# An antibody Fv against a HigA-family antidote protein

The target was a bacterial addiction module antidote protein of the HigA family, the antitoxin component of a toxin–antitoxin system.

Target sequence: MDKELADIHPGEILFEDFLKPMNLSAYKLAKDTKIDPKRISDIVHGRRAISVDTALRFSQYFGNSAEFWLNIQNHFDLEQKKKELKKELKEIRRFIPIEKAS

Starting antibody Fv: VH: EVKLVESGGGLVKPGGSLKLSCAASGFDLGDNVMSWVRQTPEKRLEWVATIYQVSGAIYSLDSVKGRFTFFRDNARNTLYLQMSSLRSEDTAMYFCSRNSPGSYLTYWGQGTLVTVSS VL: DVLMTQTPLSLPVGLGDQASISCRSSQSLYSPFGYDKLEWYLQKPGQSPKLLIYKNSNRASGVPDRFSGSGSGTDFTLKISRVEAEDLGVYYCFQSYDNLPTFGGGTKLEIK

Predicted complex (target, then binder):
Amino acid sequence: MDKELADIHPGEILFEDFLKPMNLSAYKLAKDTKIDPKRISDIVHGRRAISVDTALRFSQYFGNSAEFWLNIQNHFDLEQKKKELKKELKEIRRFIPIEKAS
Amino acid sequence: EVKLVESGGGLVKPGGSLKLSCAASGFDLGDNVMSWVRQTPEKRLEWVATIYQVSGAIYSLDSVKGRFTFFRDNARNTLYLQMSSLRSEDTAMYFCSRNSPGSYLTYWGQGTLVTVSS
Amino acid sequence: DVLMTQTPLSLPVGLGDQASISCRSSQSLYSPFGYDKLEWYLQKPGQSPKLLIYKNSNRASGVPDRFSGSGSGTDFTLKISRVEAEDLGVYYCFQSYDNLPTFGGGTKLEIK
């Protein structure tokens, strides 16, 4: 797992790997994908997650898979949640199965 | 594990051509942004190009435009640099790198040496 | 183009000393995401460059905490709080702000 990808909001990936090198504005992206411009701005600035609907629209527009967007979002969410729940997760005892002799 | 192996370097006369390869393993080349960087005999590092896989955008040094062509073969998981009209100032160790948005040149290969000399 | 000016060009140190390397950019590297697009690389003798610091202050995986990056905007500093023999090599700063990224000239860290 790439540590840098796990720590980076998907909006930063959208900007750095797509918008900036393509000279594509957030406004034009919003217009061409028919997503509310405020929603795109929030994604780019790290305030909003990429939903399944947005991932499908980005996939159609950019030509990559919807799974690309969902996987980077899932990795980010998982890493953030691990930090938030660290103490609570340590309180959950691992299930120890009782092996049944047959 | 991410691994990059450059090859194809050698000795060539001014005006000559050379094709470099960057074989990638541990990740899918087609899903990643890739760069070429060179190091001169004076140990200066110089970014050469970045190849954005989805957009098809290629950014490169002005001094290599029209002389260097960048392309990849996703089936072989290999990035290529075709050099032509080589000059003495192109003499360098050539590295390929996989980019990340949070850190541009995150993973580096070992490099392949290109020497342009009469 | 963004010019990256690195000083000093050579930095002799004793083992255990603190080292400080300066990097200045010709324009601000501050991104819309609230950090500077500034990286530091170390090239040890006989090796390829390796990422040391990204986003100006974040250590890459496996980098000891004696390395720290600071500064903002156009003025950046890499510090090594206690130099070890494995830290010797050439340090490069790098801006990744625009589509035409550039390196500093390098600083050779060597035994005094």

The site spanned helices and adjoining loops of the target. It included acidic residues (D2, E4, E12, E16 and D17), a loop running from K20 to N23, and the aromatic residues F15, F18, F62 and F68. Numbering was sequential along each chain and followed no antibody scheme. All structures and effects on binding were computed predictions, and none was measured. Each mutant was compared with its parent, the best design at that point.

## Around the acidic helix

Predicted affinity for the target decreased following light-chain K55Y, with the parent as reference. In CDR-L2, the lysine had formed a salt bridge with target E12, whereas tyrosine offered a hydrogen bond. A neutral donor was probably a poorer partner for this carboxylate, although contacts with target D17 and K20 also changed. K55 was retained.

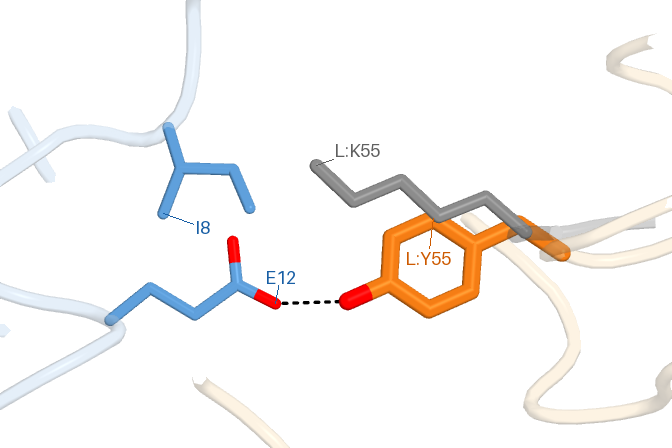
Light-chain K55Y beside target I8 and E12, with the old side chain in gray, the new one in orange and target residues in blue. The close-ups each come from a single predicted structure, whose polar contacts are dashed; the discussion ignores those that don't recur across predictions.

Heavy-chain Y104R was expected to raise affinity. The CDR-H3 tyrosine had made no lasting contact, while arginine formed a salt bridge with target E12, suggesting that this acidic surface could use another positive charge. Heavy-chain G102 also gained a backbone hydrogen bond to target D17, and heavy-chain T106 met target E4. This mutant became the parent.

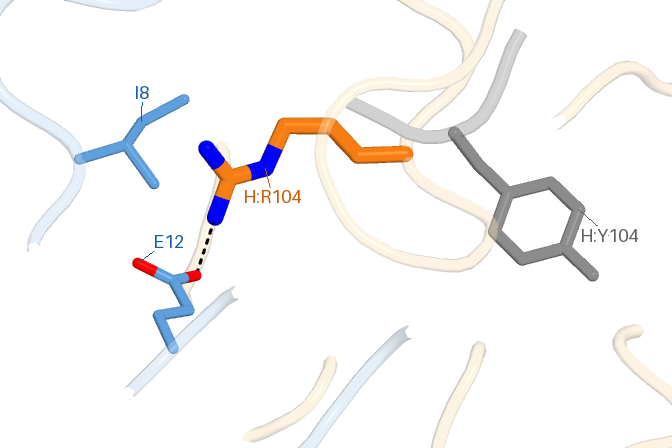
Heavy-chain Y104R with target I8 and E12.

Heavy-chain D28T appeared in the model to leave the binder about as potent as the parent. Neither side chain at this CDR-H1 position engaged the target, so the charge removed was probably too distant to matter. A hydrogen bond between heavy-chain Y107 and target E4 disappeared without evident cost, and the mutation was not kept.

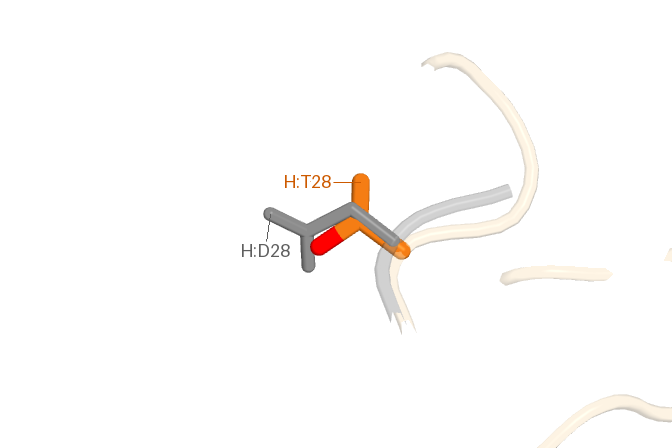
Heavy-chain D28T, with no target residue near enough to be drawn.

With light-chain S96Y, computed binding went down relative to the parent. This CDR-L3 position preserved its backbone hydrogen bond to target K20, and the new ring rested against target E16. The contacts alone did not explain the decline, though a bulky ring may have crowded the glutamate or shielded it from water. Serine stayed.

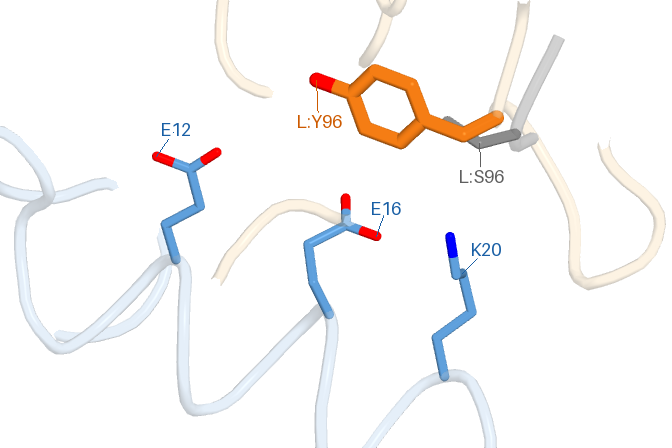
Light-chain S96Y with target E12, E16 and K20.

## The edges of the site

The variant combining heavy-chain S103N and light-chain A60F gained predicted affinity. Position 103, in CDR-H3, made no stable contact before or after. In CDR-L2, phenylalanine reached target E4, which alanine had not, plausibly covering the nonpolar portion of that side chain. This comparison could not divide the credit, and both mutations entered the new parent.

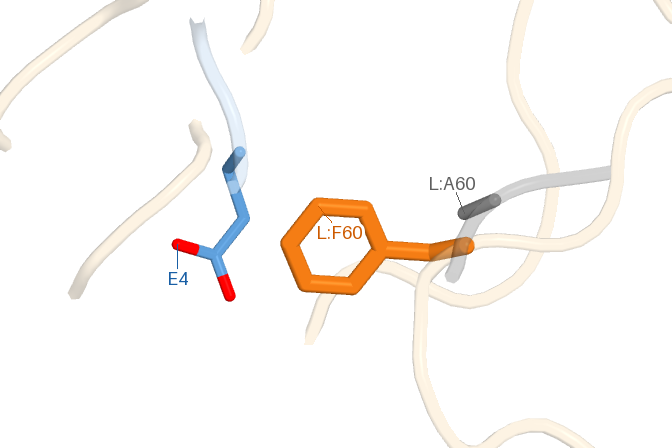
Light-chain A60F beside target E4.

Modelled affinity fell below the parent's following light-chain F60H. Histidine failed to sustain the contact with target E4. This single change supported a contribution from F60, which was retained, and suggested that the position preferred a larger, less polar ring.

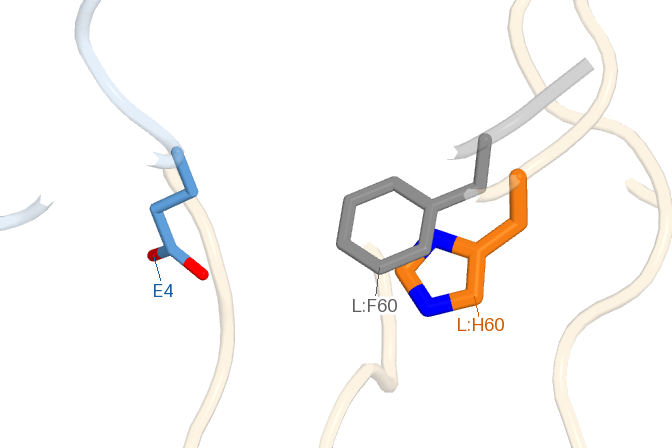
Light-chain F60H beside target E4.

Heavy-chain D31E was expected to leave affinity intact. The CDR-H1 aspartate had lain against target F68, and the longer glutamate only grazed it. This contact between an acid and an aromatic ring seemed to contribute little, and the parent was unchanged.

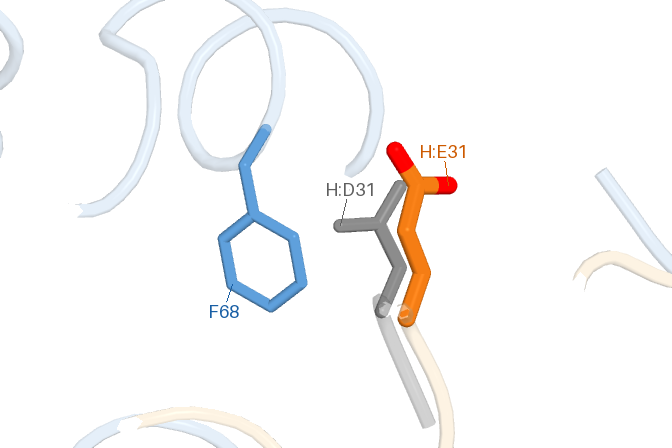
Heavy-chain D31E beside target F68.

## The P21 loop and neighbouring helical surface

Together, heavy-chain Y59R and R104G were predicted to render the binder far less potent than the parent. In CDR-H2, R59 still touched target P21 but lacked the tyrosine's hydrogen bond to its backbone. In CDR-H3, glycine abolished the salt bridge to target E12, and heavy-chain V54 and S55 also rearranged their contacts. Losing the arginine probably mattered, given its earlier benefit, but the two effects were not separated. The pair was discarded.

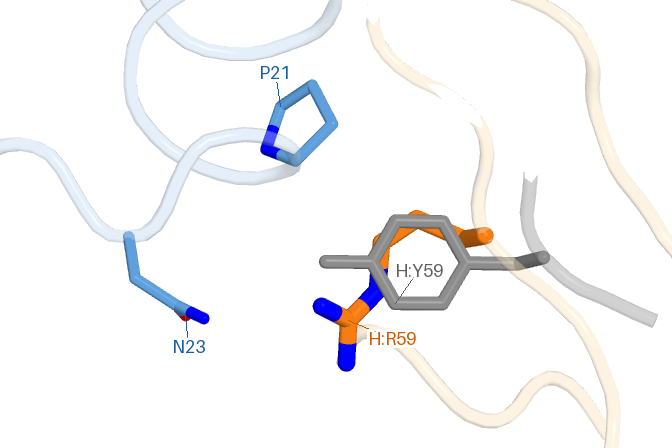
Heavy-chain Y59R with target P21 and N23.

For heavy-chain Y59G with light-chain F33L, computed binding was flat against the parent. Glycine gave up both interactions with target P21. In CDR-L1, leucine occupied the phenylalanine's place against target F15, V44 and H45. Nearby, light-chain P32 gained contacts with target F15 and H45, and light-chain Y35 hydrogen-bonded to target E12. Either Y59 was dispensable or these gains offset its loss. Neither mutation was carried forward.

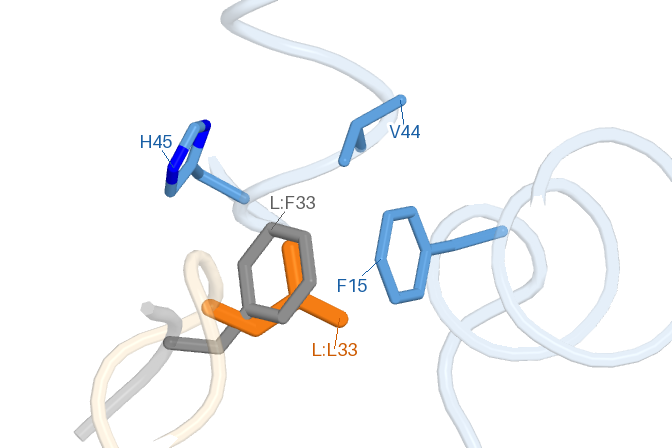
Light-chain F33L with target F15, V44 and H45.

The mutant carrying heavy-chain Q53M and light-chain K37N kept its predicted affinity. Methionine in CDR-H2 lost the glutamine's hydrogen bond to target D17. Asparagine in CDR-L1 only brushed target E16, where lysine had formed a salt bridge, but it also removed a positive charge from beside target K20. That relief, with a new hydrogen bond from light-chain Y35 to target E16, may have balanced the losses. The parent was retained.

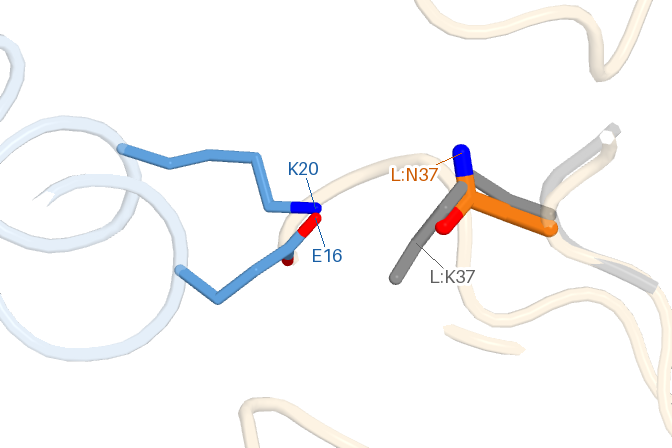
Light-chain K37N with target E16 and K20.

Modelled affinity was maintained following light-chain F33H. Histidine lay against target F15, V44 and H45, as phenylalanine and leucine had, and light-chain Y35 again hydrogen-bonded to target E12. This patch apparently accepted fairly bulky side chains of differing polarity. F33 remained in the parent.

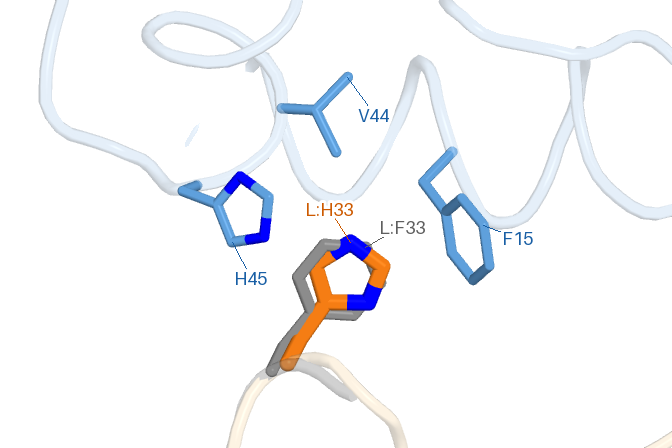
Light-chain F33H with target F15, V44 and H45.

## The heavy-chain loops, from the acidic helix to the aromatic patch

Heavy-chain G102P was expected to lower affinity sharply. Proline touched target E16 but lost the glycine's backbone hydrogen bond to target D17. Elsewhere in CDR-H3, P101 moved from target E12 and E16 to L5 and I13, and the salt bridge from heavy-chain R104 to target E12 broke. Proline has no amide hydrogen and restricts backbone angles, so it probably disturbed the fit of the whole loop. Glycine was kept.

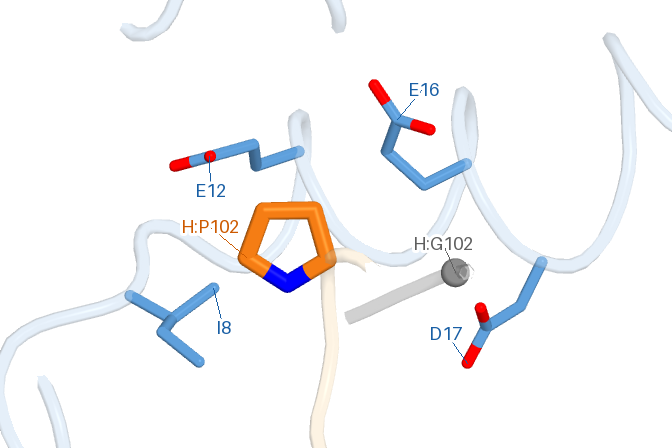
Heavy-chain G102P with target I8, E12, E16 and D17.

Heavy-chain D31G left the binder, by prediction, about as potent as the parent, and was not adopted. Removing the side chain reduced the contact with target F68 to a marginal one. As with glutamate, the result implied that little depended on this aspartate.

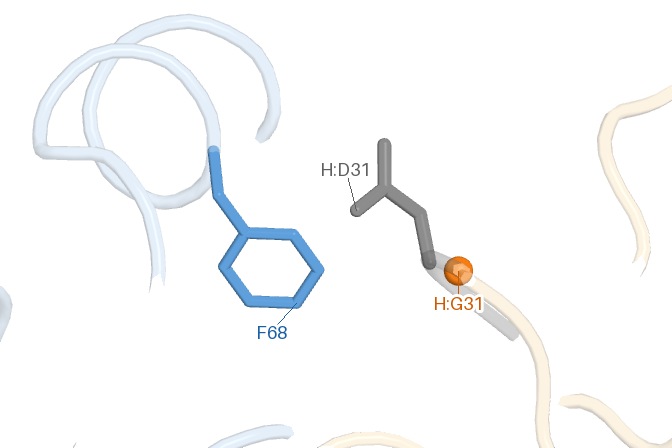
Heavy-chain D31G beside target F68.

With heavy-chain R104N and light-chain K37H, computed binding dropped relative to the parent. N104 no longer held target E12, and H37 exchanged the salt bridge to target E16 for a hydrogen bond. The backbone bond from heavy-chain G102 to target D17 was also lost. Because an earlier double mutant had tolerated losing K37, position 104 was the likelier cause, though it was not isolated. Both mutations were set aside.

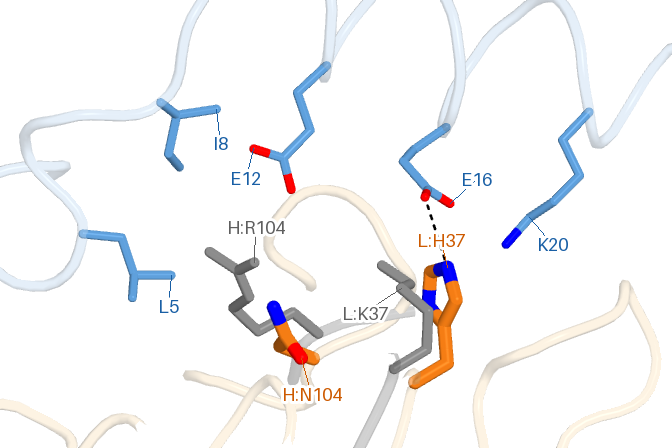
Light-chain K37H and heavy-chain R104N with target L5, I8, E12, E16 and K20.

The heavy-chain Q53I variant gained predicted affinity and became the parent. Isoleucine surrendered the hydrogen bond to target D17 and settled against target F18 and F68. Alongside it, heavy-chain V54 traded target N64 for M22. Burial of aromatic surface probably outweighed the lost polar bond. Hydrophobicity alone seemed insufficient, since methionine had made no consistent contact here in its double mutant; the branched, less flexible isoleucine may have fitted better.

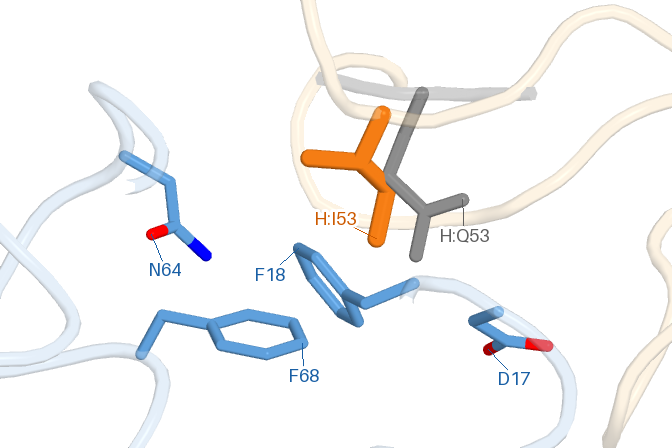
Heavy-chain Q53I with target D17, F18, N64 and F68.

Predicted affinity decreased greatly following heavy-chain Y52K, with that parent as reference. The CDR-H2 tyrosine had lain across target D17 and P21. Lysine kept contact with P21 and formed a salt bridge with D17, but the Fv shifted on the target. Heavy-chain G102 lost its bond to D17, and heavy-chain P101 left target E12 and E16. The ring had apparently helped to seat the binder in a way that a charge pair could not replace, and it was retained.

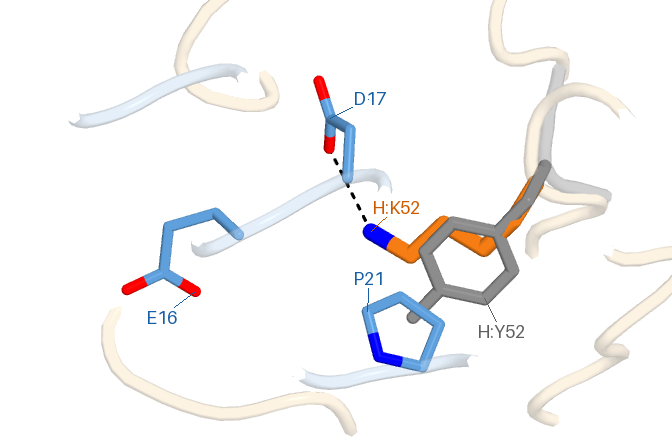
Heavy-chain Y52K with target E16, D17 and P21.

## The interface as a whole

The best design carried heavy-chain Q53I, S103N and Y104R with light-chain A60F. It was predicted to bind far better than the starting Fv, and its interface was modelled with confidence.

Final design: VH: EVKLVESGGGLVKPGGSLKLSCAASGFDLGDNVMSWVRQTPEKRLEWVATIYIVSGAIYSLDSVKGRFTFFRDNARNTLYLQMSSLRSEDTAMYFCSRNSPGNRLTYWGQGTLVTVSS VL: DVLMTQTPLSLPVGLGDQASISCRSSQSLYSPFGYDKLEWYLQKPGQSPKLLIYKNSNRFSGVPDRFSGSGSGTDFTLKISRVEAEDLGVYYCFQSYDNLPTFGGGTKLEIK

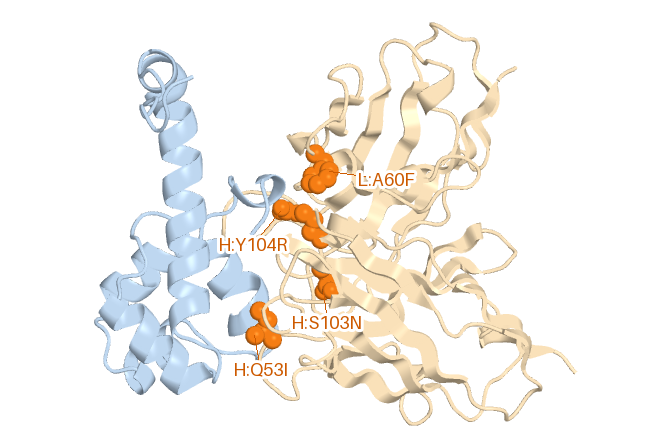
The final complex, with the target in pale blue, the binder in pale orange and side chains that differ from the start as orange spheres.

The predictions favored positive side chains at heavy-chain 104 and light-chain 55, both paired with target E12. Around target D17, they favored glycine at heavy-chain 102, for its backbone hydrogen bond, and tyrosine at heavy-chain 52. They also favored a branched hydrophobic residue at heavy-chain 53 against target F18 and F68, and a nonpolar ring at light-chain 60 against target E4. Heavy-chain 28 and 31 and light-chain 33 tolerated the substitutions tried, while the needs of heavy-chain 59 and light-chain 37, changed only in double mutants, remained uncertain.

The changes to avoid, on these predictions, were neutralizing either partner of target E12, placing proline at heavy-chain 102, putting a bulky ring at light-chain 96 and using histidine at light-chain 60. Even on this acidic site, added positive charge was disfavored when it replaced the ring of heavy-chain Y52.